# Side-chain swaps in a nanobody against a Streptomyces DUF5133 domain-containing protein

Target, a DUF5133 domain-containing protein from Streptomyces: MLLPDRHLVADLLSRYRAWERLVLADPLDTTTRSRFEDVAYTLCVLMGQRTAREAIVKAEAYLRRIKPVPIFPEGTERVGPGVGDRP

Starting nanobody binder, numbered sequentially rather than by an antibody scheme: QVQLQESGGGLVQAGGSLRLSCAASGISISGNMIAWYRQTPGKQRERIAIILLDGELNYVDSVKGRFTISRDDAKNTMYLQMNSLIPEDTAVYYCNLFLRVNLTRDDFWGRGTQVTVSS

Computed backbone of the complex, before any changes:
């Protein structure tokens, strides 16, 4: 149903993880919690899920659906998976 | 009761422009994300444009540079400006409001407006 921009999803998932850690470190910081909730809501919208937990699972699965990576013989580093993840 | 009503669709020649409007009633669009979708017969509905919470605009590649999503919270209305239209843009266009509910969302859809681009 929804085919979100892979770069946007990857960036939001990274921000979600970062804000999640900050909320855990200081659960009473309302600004940090508000940022965390904003990212969670955005992921719910983009992944077409009602809850953050479902949205995270779907976002991770969506990002794993990369095009088949050709396995080149040794010495071919033209398009390597170790050179930054593709969207 | 929340209602979204699209308008501005119709028949247009390739290369032409249209501006779609989506008026909301029963809820303020302020504070909620909004998007435009389109659907051709036999295919899944595709989100083509969205306004993020921070105001950043995001588009699918097929419409980047040609379509512009915008909102006017004072008029409780969202818009889609469509330029340089091609026959592949022929579809029913839907606006979508994502109501924020804590860490969840609930969404409302318009009834759709037909856009037909003739070659």
């Amino acid at each position: 149903m929804l085919l979100p921009d892979r770069h946007l999803v990857a960036d939001l998932l990274s921000r979600y993880r970062a804000w999640e850690r900050l909320v855990l470190a200081d659960p009473l910081d309302t600004t940090t919690r508000s940022r965390f909730e904003d990212v969670a809501y955005t992921l719910c919208v983009l992944m077409g899920q009602r809850t953050a937990r479902e949205a995270i699972v779907k976002a991770e699965a969506y990002l794993r659906r990369i095009k088949p990576v050709p396995i080149f013989p040794e010495g071919t580093e033209r398009v390597g998976p170790g050179v930054g993840d593709r969207p | 009761q929340v209602q979204l009503q699209e308008s501005g669709g119709g028949l247009v020649q390739a290369g032409g422009s249209l501006r779609l409007s989506c008026a909301a009633s029963g809820i303020s669009i302020s504070g909620n994300m909004i998007a435009w979708y389109r659907q051709t017969p036999g295919k899944q509905r595709e989100r083509i444009a969205i306004i993020l919470l921070d105001g950043e605009l995001n588009y699918v590649d097929s419409v980047k540079g040609r379509f512009t999503i915008s909102r006017d919270d004072a008029k409780n209305t969202m818009y889609l400006q469509m330029n340089s239209l091609i026959p592949e843009d022929t579809a029913v266009y839907y606006c979508n409001l994502f109501l924020r509910v804590n860490l969840t969302r609930d969404d409302f859809w318009g009834r759709g407006t037909q856009v037909t681009v003739s070659s």

All structures and binding outcomes were computed, and none was measured.

## Candidate 1: N32→F/F98→L/T104→E

In the binder, N32 of CDR1 grazed target Y41. In CDR3, F98 lay against target Y41 and V45 with a backbone hydrogen bond to Y41, and T104 rested on target R50 and T51.

Given these swaps, the variant was expected to fall short of the running best, the starting design, in binding. No reliable pose emerged. Losing the ring at 98 may have mattered, but no swap was isolated.

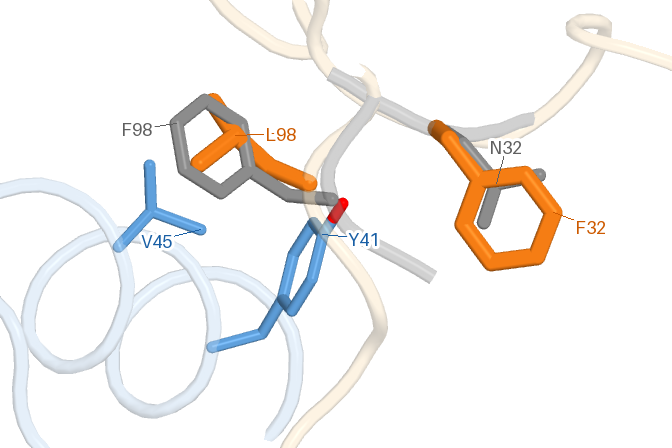
F98→L and N32→F overlaid on the earlier pose near target Y41 and V45, with old side chains gray, new ones orange and target residues blue. Throughout, dashed lines are the polar contacts of just the one model drawn; some don't hold up in repeat predictions, and the text doesn't count them.

## Candidate 2: E56→K

Binder E56, in CDR2, had no consistent contact with the target.

The predicted verdict was a roughly equivalent binder, and the swap was not kept. Lysine found no steady partner either, which probably explains why reversing the charge mattered so little.

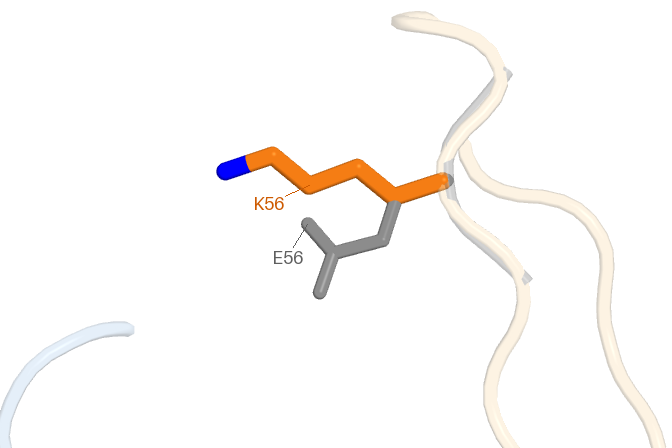
E56→K, with no target residue near enough to draw.

## Candidate 3: R105→I

Binder R105, in CDR3, lay along target Y41, C44, V45 and G48. It hydrogen-bonded to the target backbone at C44, G48 and Q49, and made a backbone-to-backbone bond with R50.

Against the running best, the computed outcome was positive for binding, and the swap was carried forward. In a shifted pose, I105 retained target Y41, C44 and V45 and the backbone bonding to R50, while binder L103 and T104 loosened their contacts. This largely nonpolar patch may suit an uncharged side chain better than arginine, which is costly to bury.

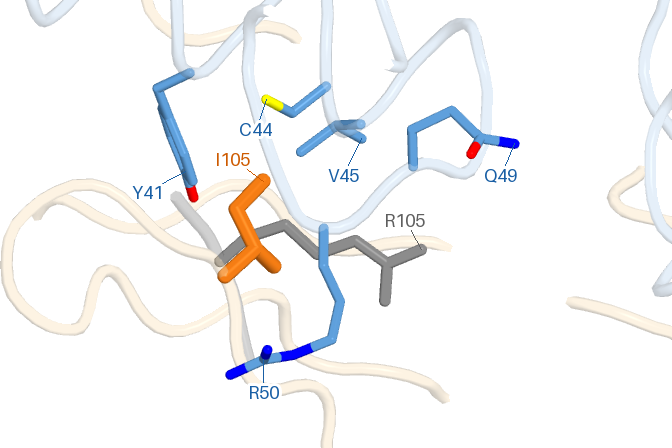
R105→I beside target Y41, C44, V45, Q49 and R50.

## Candidate 4: L103→A/T104→E/I105→Y

Binder L103 now only brushed target E37 and R50, and T104 brushed R50 and T51. I105 covered target Y41, C44 and V45.

With these swaps, the binder's predicted hold tightened greatly, and this became the running best. The pose moved, and A103 met target E37 and formed a backbone-to-backbone bond with Y41. E104 settled against target R50 and T51, Y105 extended its predecessor's packing to R50, and binder L52 gained contact with target L8. A smaller residue at 103 and a broad ring at 105 plausibly seated the loop more closely, though the credit could not be divided.

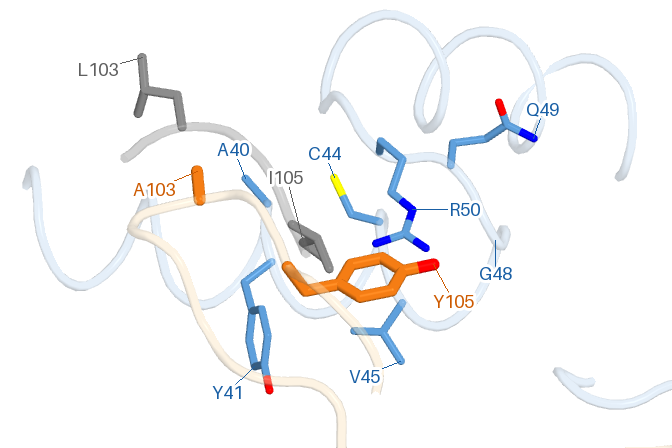
I105→Y and L103→A among target A40, Y41, C44, V45 and R50.

## Candidate 5: N102→G/E104→S/D107→M

In CDR3, N102 lightly touched target E37 and Y41, E104 leaned on target R50 and T51, and D107 formed a salt bridge with R50.

The variant was expected to surpass the running best in binding, and all three swaps were retained. G102 had no steady contact, S104 hydrogen-bonded to the backbone of target R50, and M107 skimmed target E77 and R78. The pose shifted and engaged the binder's framework, with Q44 meeting target F72, and E46 and R47 meeting target M1. These additions may have outweighed the lost salt bridge.

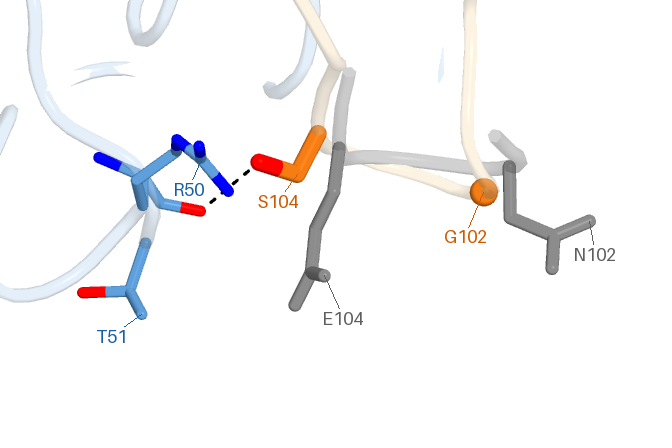
E104→S and N102→G, with target R50 and T51.

## Candidate 6: M107→L

Binder M107 had only marginal contact with target E77 and R78.

The modelled verdict was an essentially equivalent binder, so methionine stayed. Leucine skimmed target T76 and R78 through G80, and binder R111 picked up target V83. Such a peripheral position probably distinguished little between similar nonpolar side chains.

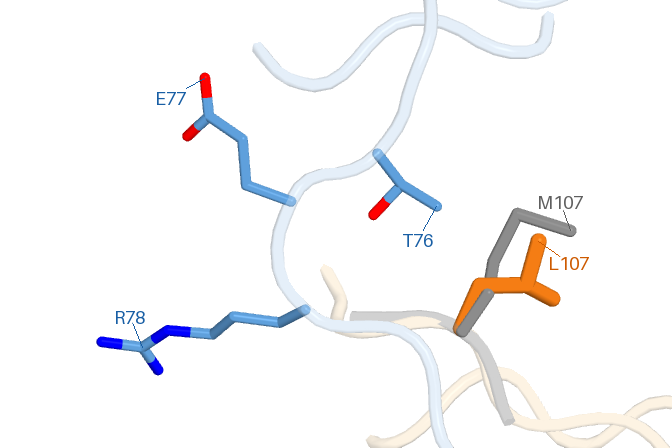
M107→L near target T76, E77 and R78.

## Candidate 7: F108→D

Binder F108, at the end of CDR3, made no lasting contact with the target.

Relative to the running best, the computed outcome was negative for binding, and the swap was dropped. Aspartate also lacked a steady partner, so direct contacts did not explain the loss. The pose changed, suggesting that phenylalanine might support the loop's shape.

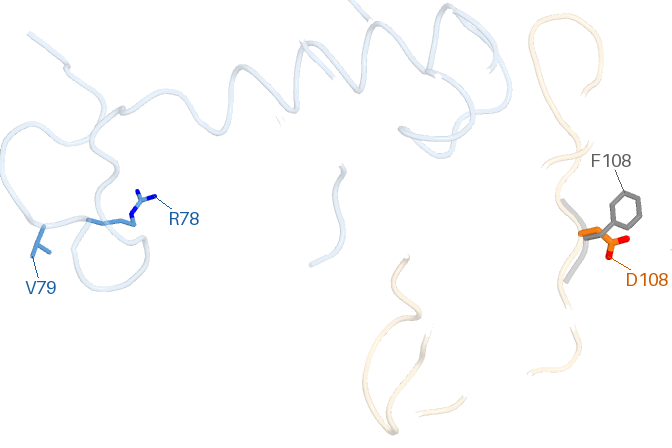
F108→D, with target R78 and V79.

## Candidate 8: M33→D/A103→H/S104→D

Binder M33, in CDR1, nestled against target Y41, T42 and V45, with a backbone hydrogen bond to Y41. A103 contacted target E37 and Y41, and S104 bonded to the backbone of target R50.

With these swaps, the predicted hold loosened sharply, and the running best stood. The complex could not be modelled with confidence. A charge on the nonpolar patch at 33 and crowding at 103 were both plausible causes.

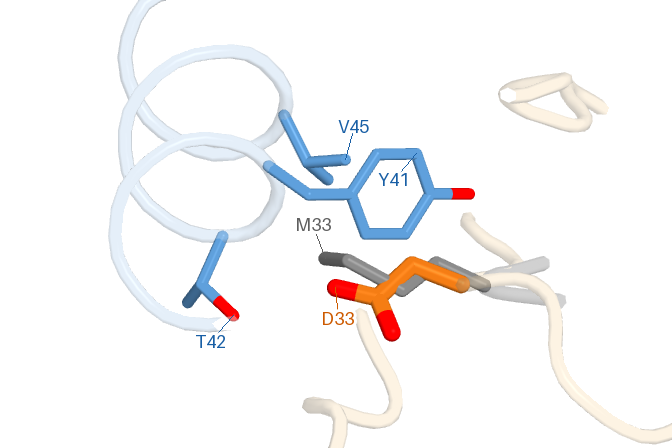
M33→D beside target Y41, T42 and V45.

## Candidate 9: F98→Y

Binder F98 rested on target Y41 and V45 and made a backbone hydrogen bond to Y41.

Given F98→Y, the variant was expected to about equal the running best in binding, and it was not adopted. Tyrosine reproduced the same contacts, suggesting that the ring did the work and the hydroxyl added little.

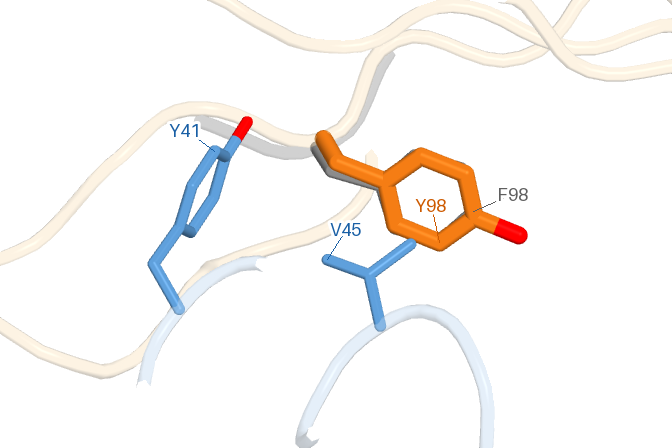
F98→Y against target Y41 and V45.

## Candidate 10: M33→I/F98→L/Y105→I

Binder M33, F98 and Y105 converged on target Y41 and V45. M33 also reached target T42, and Y105 reached C44, Q49 and R50.

The predicted verdict was a severely impaired binder, which was discarded. No dependable pose was found. Isoleucine at 105 had been accommodated earlier, so the loss may have come from reshaping several neighboring contacts at once. Nonpolar character alone did not appear sufficient.

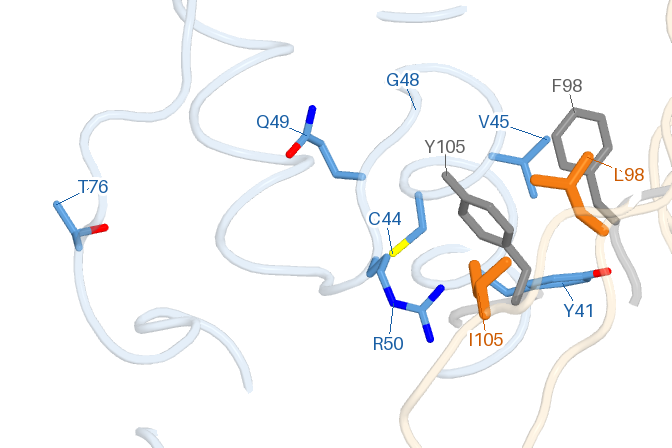
Y105→I and F98→L near target Y41, C44, V45 and R50.

## Candidate 11: N58→Y/S104→D/Y105→F

Binder N58, in CDR2, touched target L8. S104 bonded to the backbone of target R50, and Y105 spanned target Y41, C44, V45, Q49 and R50.

The computed outcome was strongly negative for binding, leaving the running best in place. Y58 still touched target L8, and D104 gained a salt bridge with target R50, but F105 no longer lay against Q49 or R50. The pose moved, and the framework lost its contact with target F72 and its backbone bonds to M1. The new salt bridge apparently could not compensate.

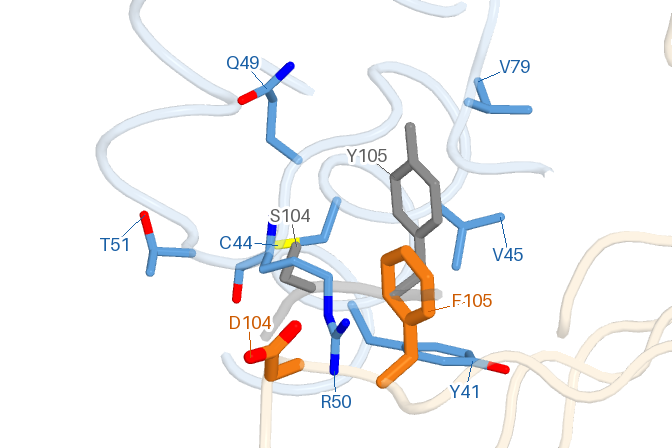
Y105→F and S104→D near target Y41, V45, Q49, R50 and T51.

## Candidate 12: M33→Y/L53→R/F108→W

Binder M33 covered target Y41, T42 and V45, and L53 of CDR2 lay against target D38 and Y41. F108 had no steady partner.

With these swaps, the modelled hold weakened greatly, and none was kept. Y33 preserved the old contacts and added a hydrogen bond to target T42, while W108 remained unengaged. R53 sat near the like charge of target R15, and the framework lost its grip on target M1. Repulsion or added bulk could have contributed.

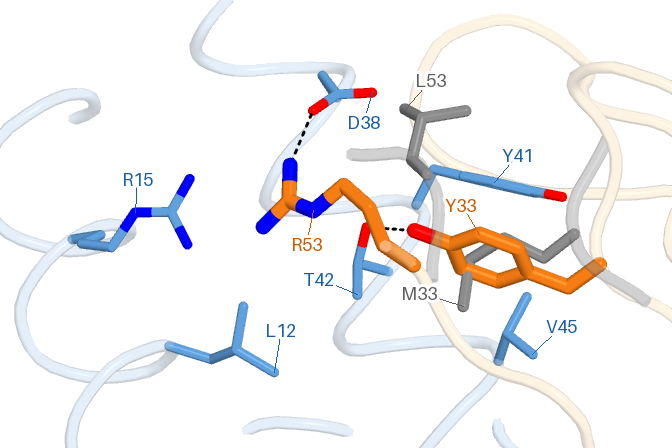
M33→Y and L53→R near target R15, D38, Y41, T42 and V45.

## Candidate 13: F98→V/S104→Y/D106→W

Binder F98 lay on target Y41 and V45. S104 hydrogen-bonded to the backbone of target R50, and D106, also in CDR3, formed a salt bridge with that arginine.

The variant was expected to fall far short of the running best in binding and was set aside. Its placement on the target was uncertain. Removing the ring at 98, removing the charge at 106 and crowding the loop with aromatics were all possible reasons.

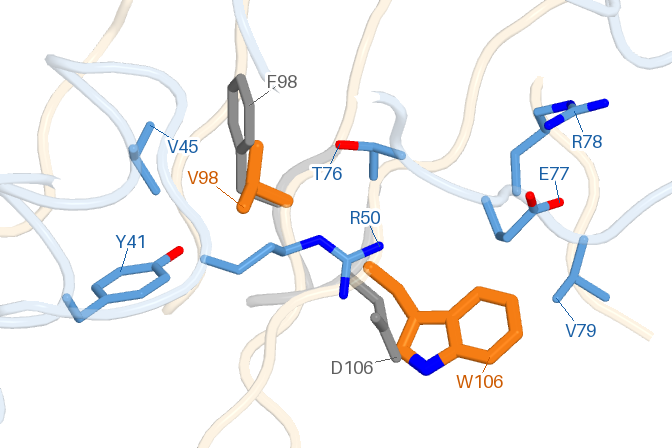
D106→W and F98→V overlaid on the earlier pose, near target Y41, V45, R50 and R78.

## Candidate 14: I50→A/F98→P/S104→G

Binder I50, in CDR2, just reached target V45. F98 contacted target Y41 and V45, and S104 bonded to the backbone of target R50.

The predicted verdict was a greatly impaired binder, and the running best remained. A50 lost steady contact, and P98 kept target V45 and the backbone bond but stopped packing against Y41. G104 only grazed target Y41 and R50. The pose shifted and the framework contacts with target M1 disappeared, consistent with smaller side chains leaving the interface underfilled.

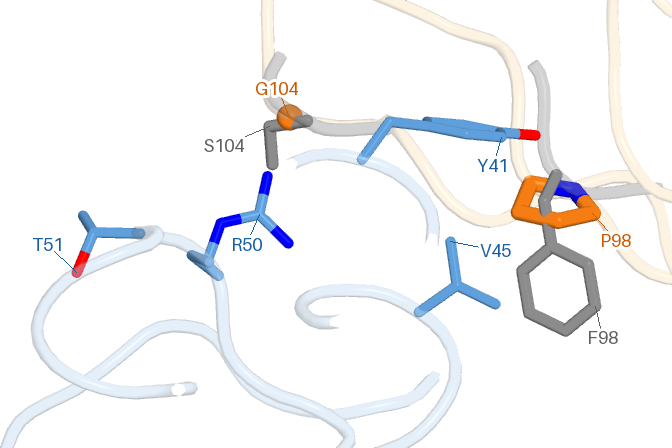
F98→P and S104→G with target Y41, V45, R50 and T51.

## Candidate 15: L53→R

Binder L53 rested against target D38 and Y41.

The computed outcome was about flat for binding, so leucine was retained. In an altered pose, R53 formed a salt bridge with target D38 and kept contact with Y41. Binder D54 paired with target R15, and binder N58 bonded to target D5. These polar gains may have been offset by the cost of shedding water. The result also suggested that R53 alone did not account for the loss in candidate 12.

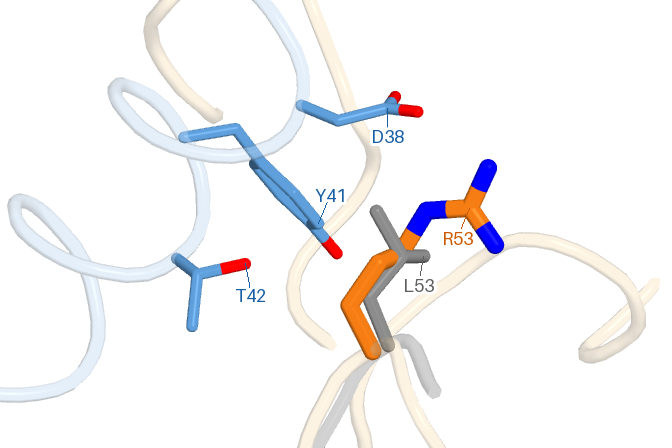
L53→R beside target D38, Y41 and T42.

## Candidate 16: S104→Q

Binder S104 made a hydrogen bond to the backbone of target R50.

With S104→Q, the predicted hold loosened, and serine stayed. Glutamine lost the bond and only brushed target Y41, R50 and T51. Its longer side chain probably could not reproduce serine's short-range geometry.

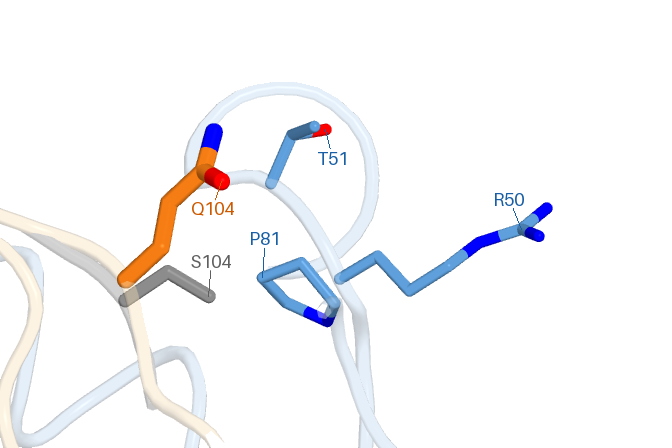
S104→Q near target R50, T51 and P81.

## The overall best design and what the target favors

Candidate 5 was the overall best, with a confidently modelled interface and predicted binding far better than the start. Its net swaps, all in CDR3, were N102→G/L103→A/T104→S/R105→Y/D107→M.

Final sequence: QVQLQESGGGLVQAGGSLRLSCAASGISISGNMIAWYRQTPGKQRERIAIILLDGELNYVDSVKGRFTISRDDAKNTMYLQMNSLIPEDTAVYYCNLFLRVGASYDMFWGRGTQVTVSS

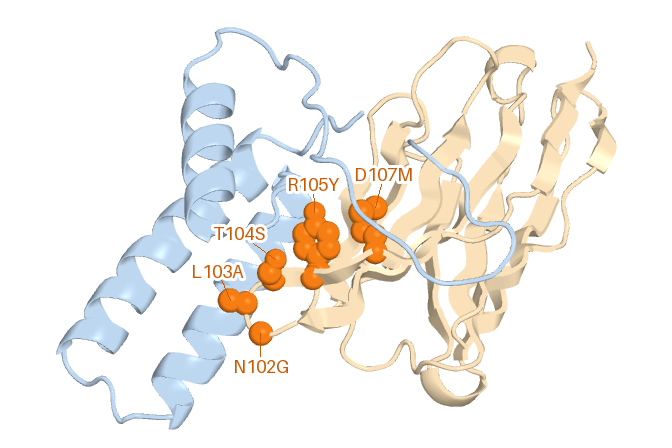
The final complex, with the target pale blue, the binder pale orange and side chains that differ from the start as orange spheres.

The predictions favored close, largely nonpolar coverage of the target helix bearing Y41 and V45. This came from methionine at binder position 33, phenylalanine or tyrosine at 98, and tyrosine at 105, where even isoleucine was preferred to arginine. Leucine and arginine served about equally at 53.

Around that core, the favored design placed a small alanine at 103 against target E37 and Y41, and serine at 104 by the backbone of target R50. Binder R100 and D106 supplied complementary charges for target D38 and R50, although neither was varied alone. Binder L52 and N58 covered target L8, and framework residues 44 to 47 engaged target M1 and F72. Positions 56 and 107 tolerated the swaps tried singly.

The predictions argued against aspartate at 108 and glutamine at 104. They also disfavored every combination that replaced M33 or removed the ring at 98, though those swaps were never isolated. Added salt bridges did not reliably improve predicted binding, least of all when the framework contacts were lost.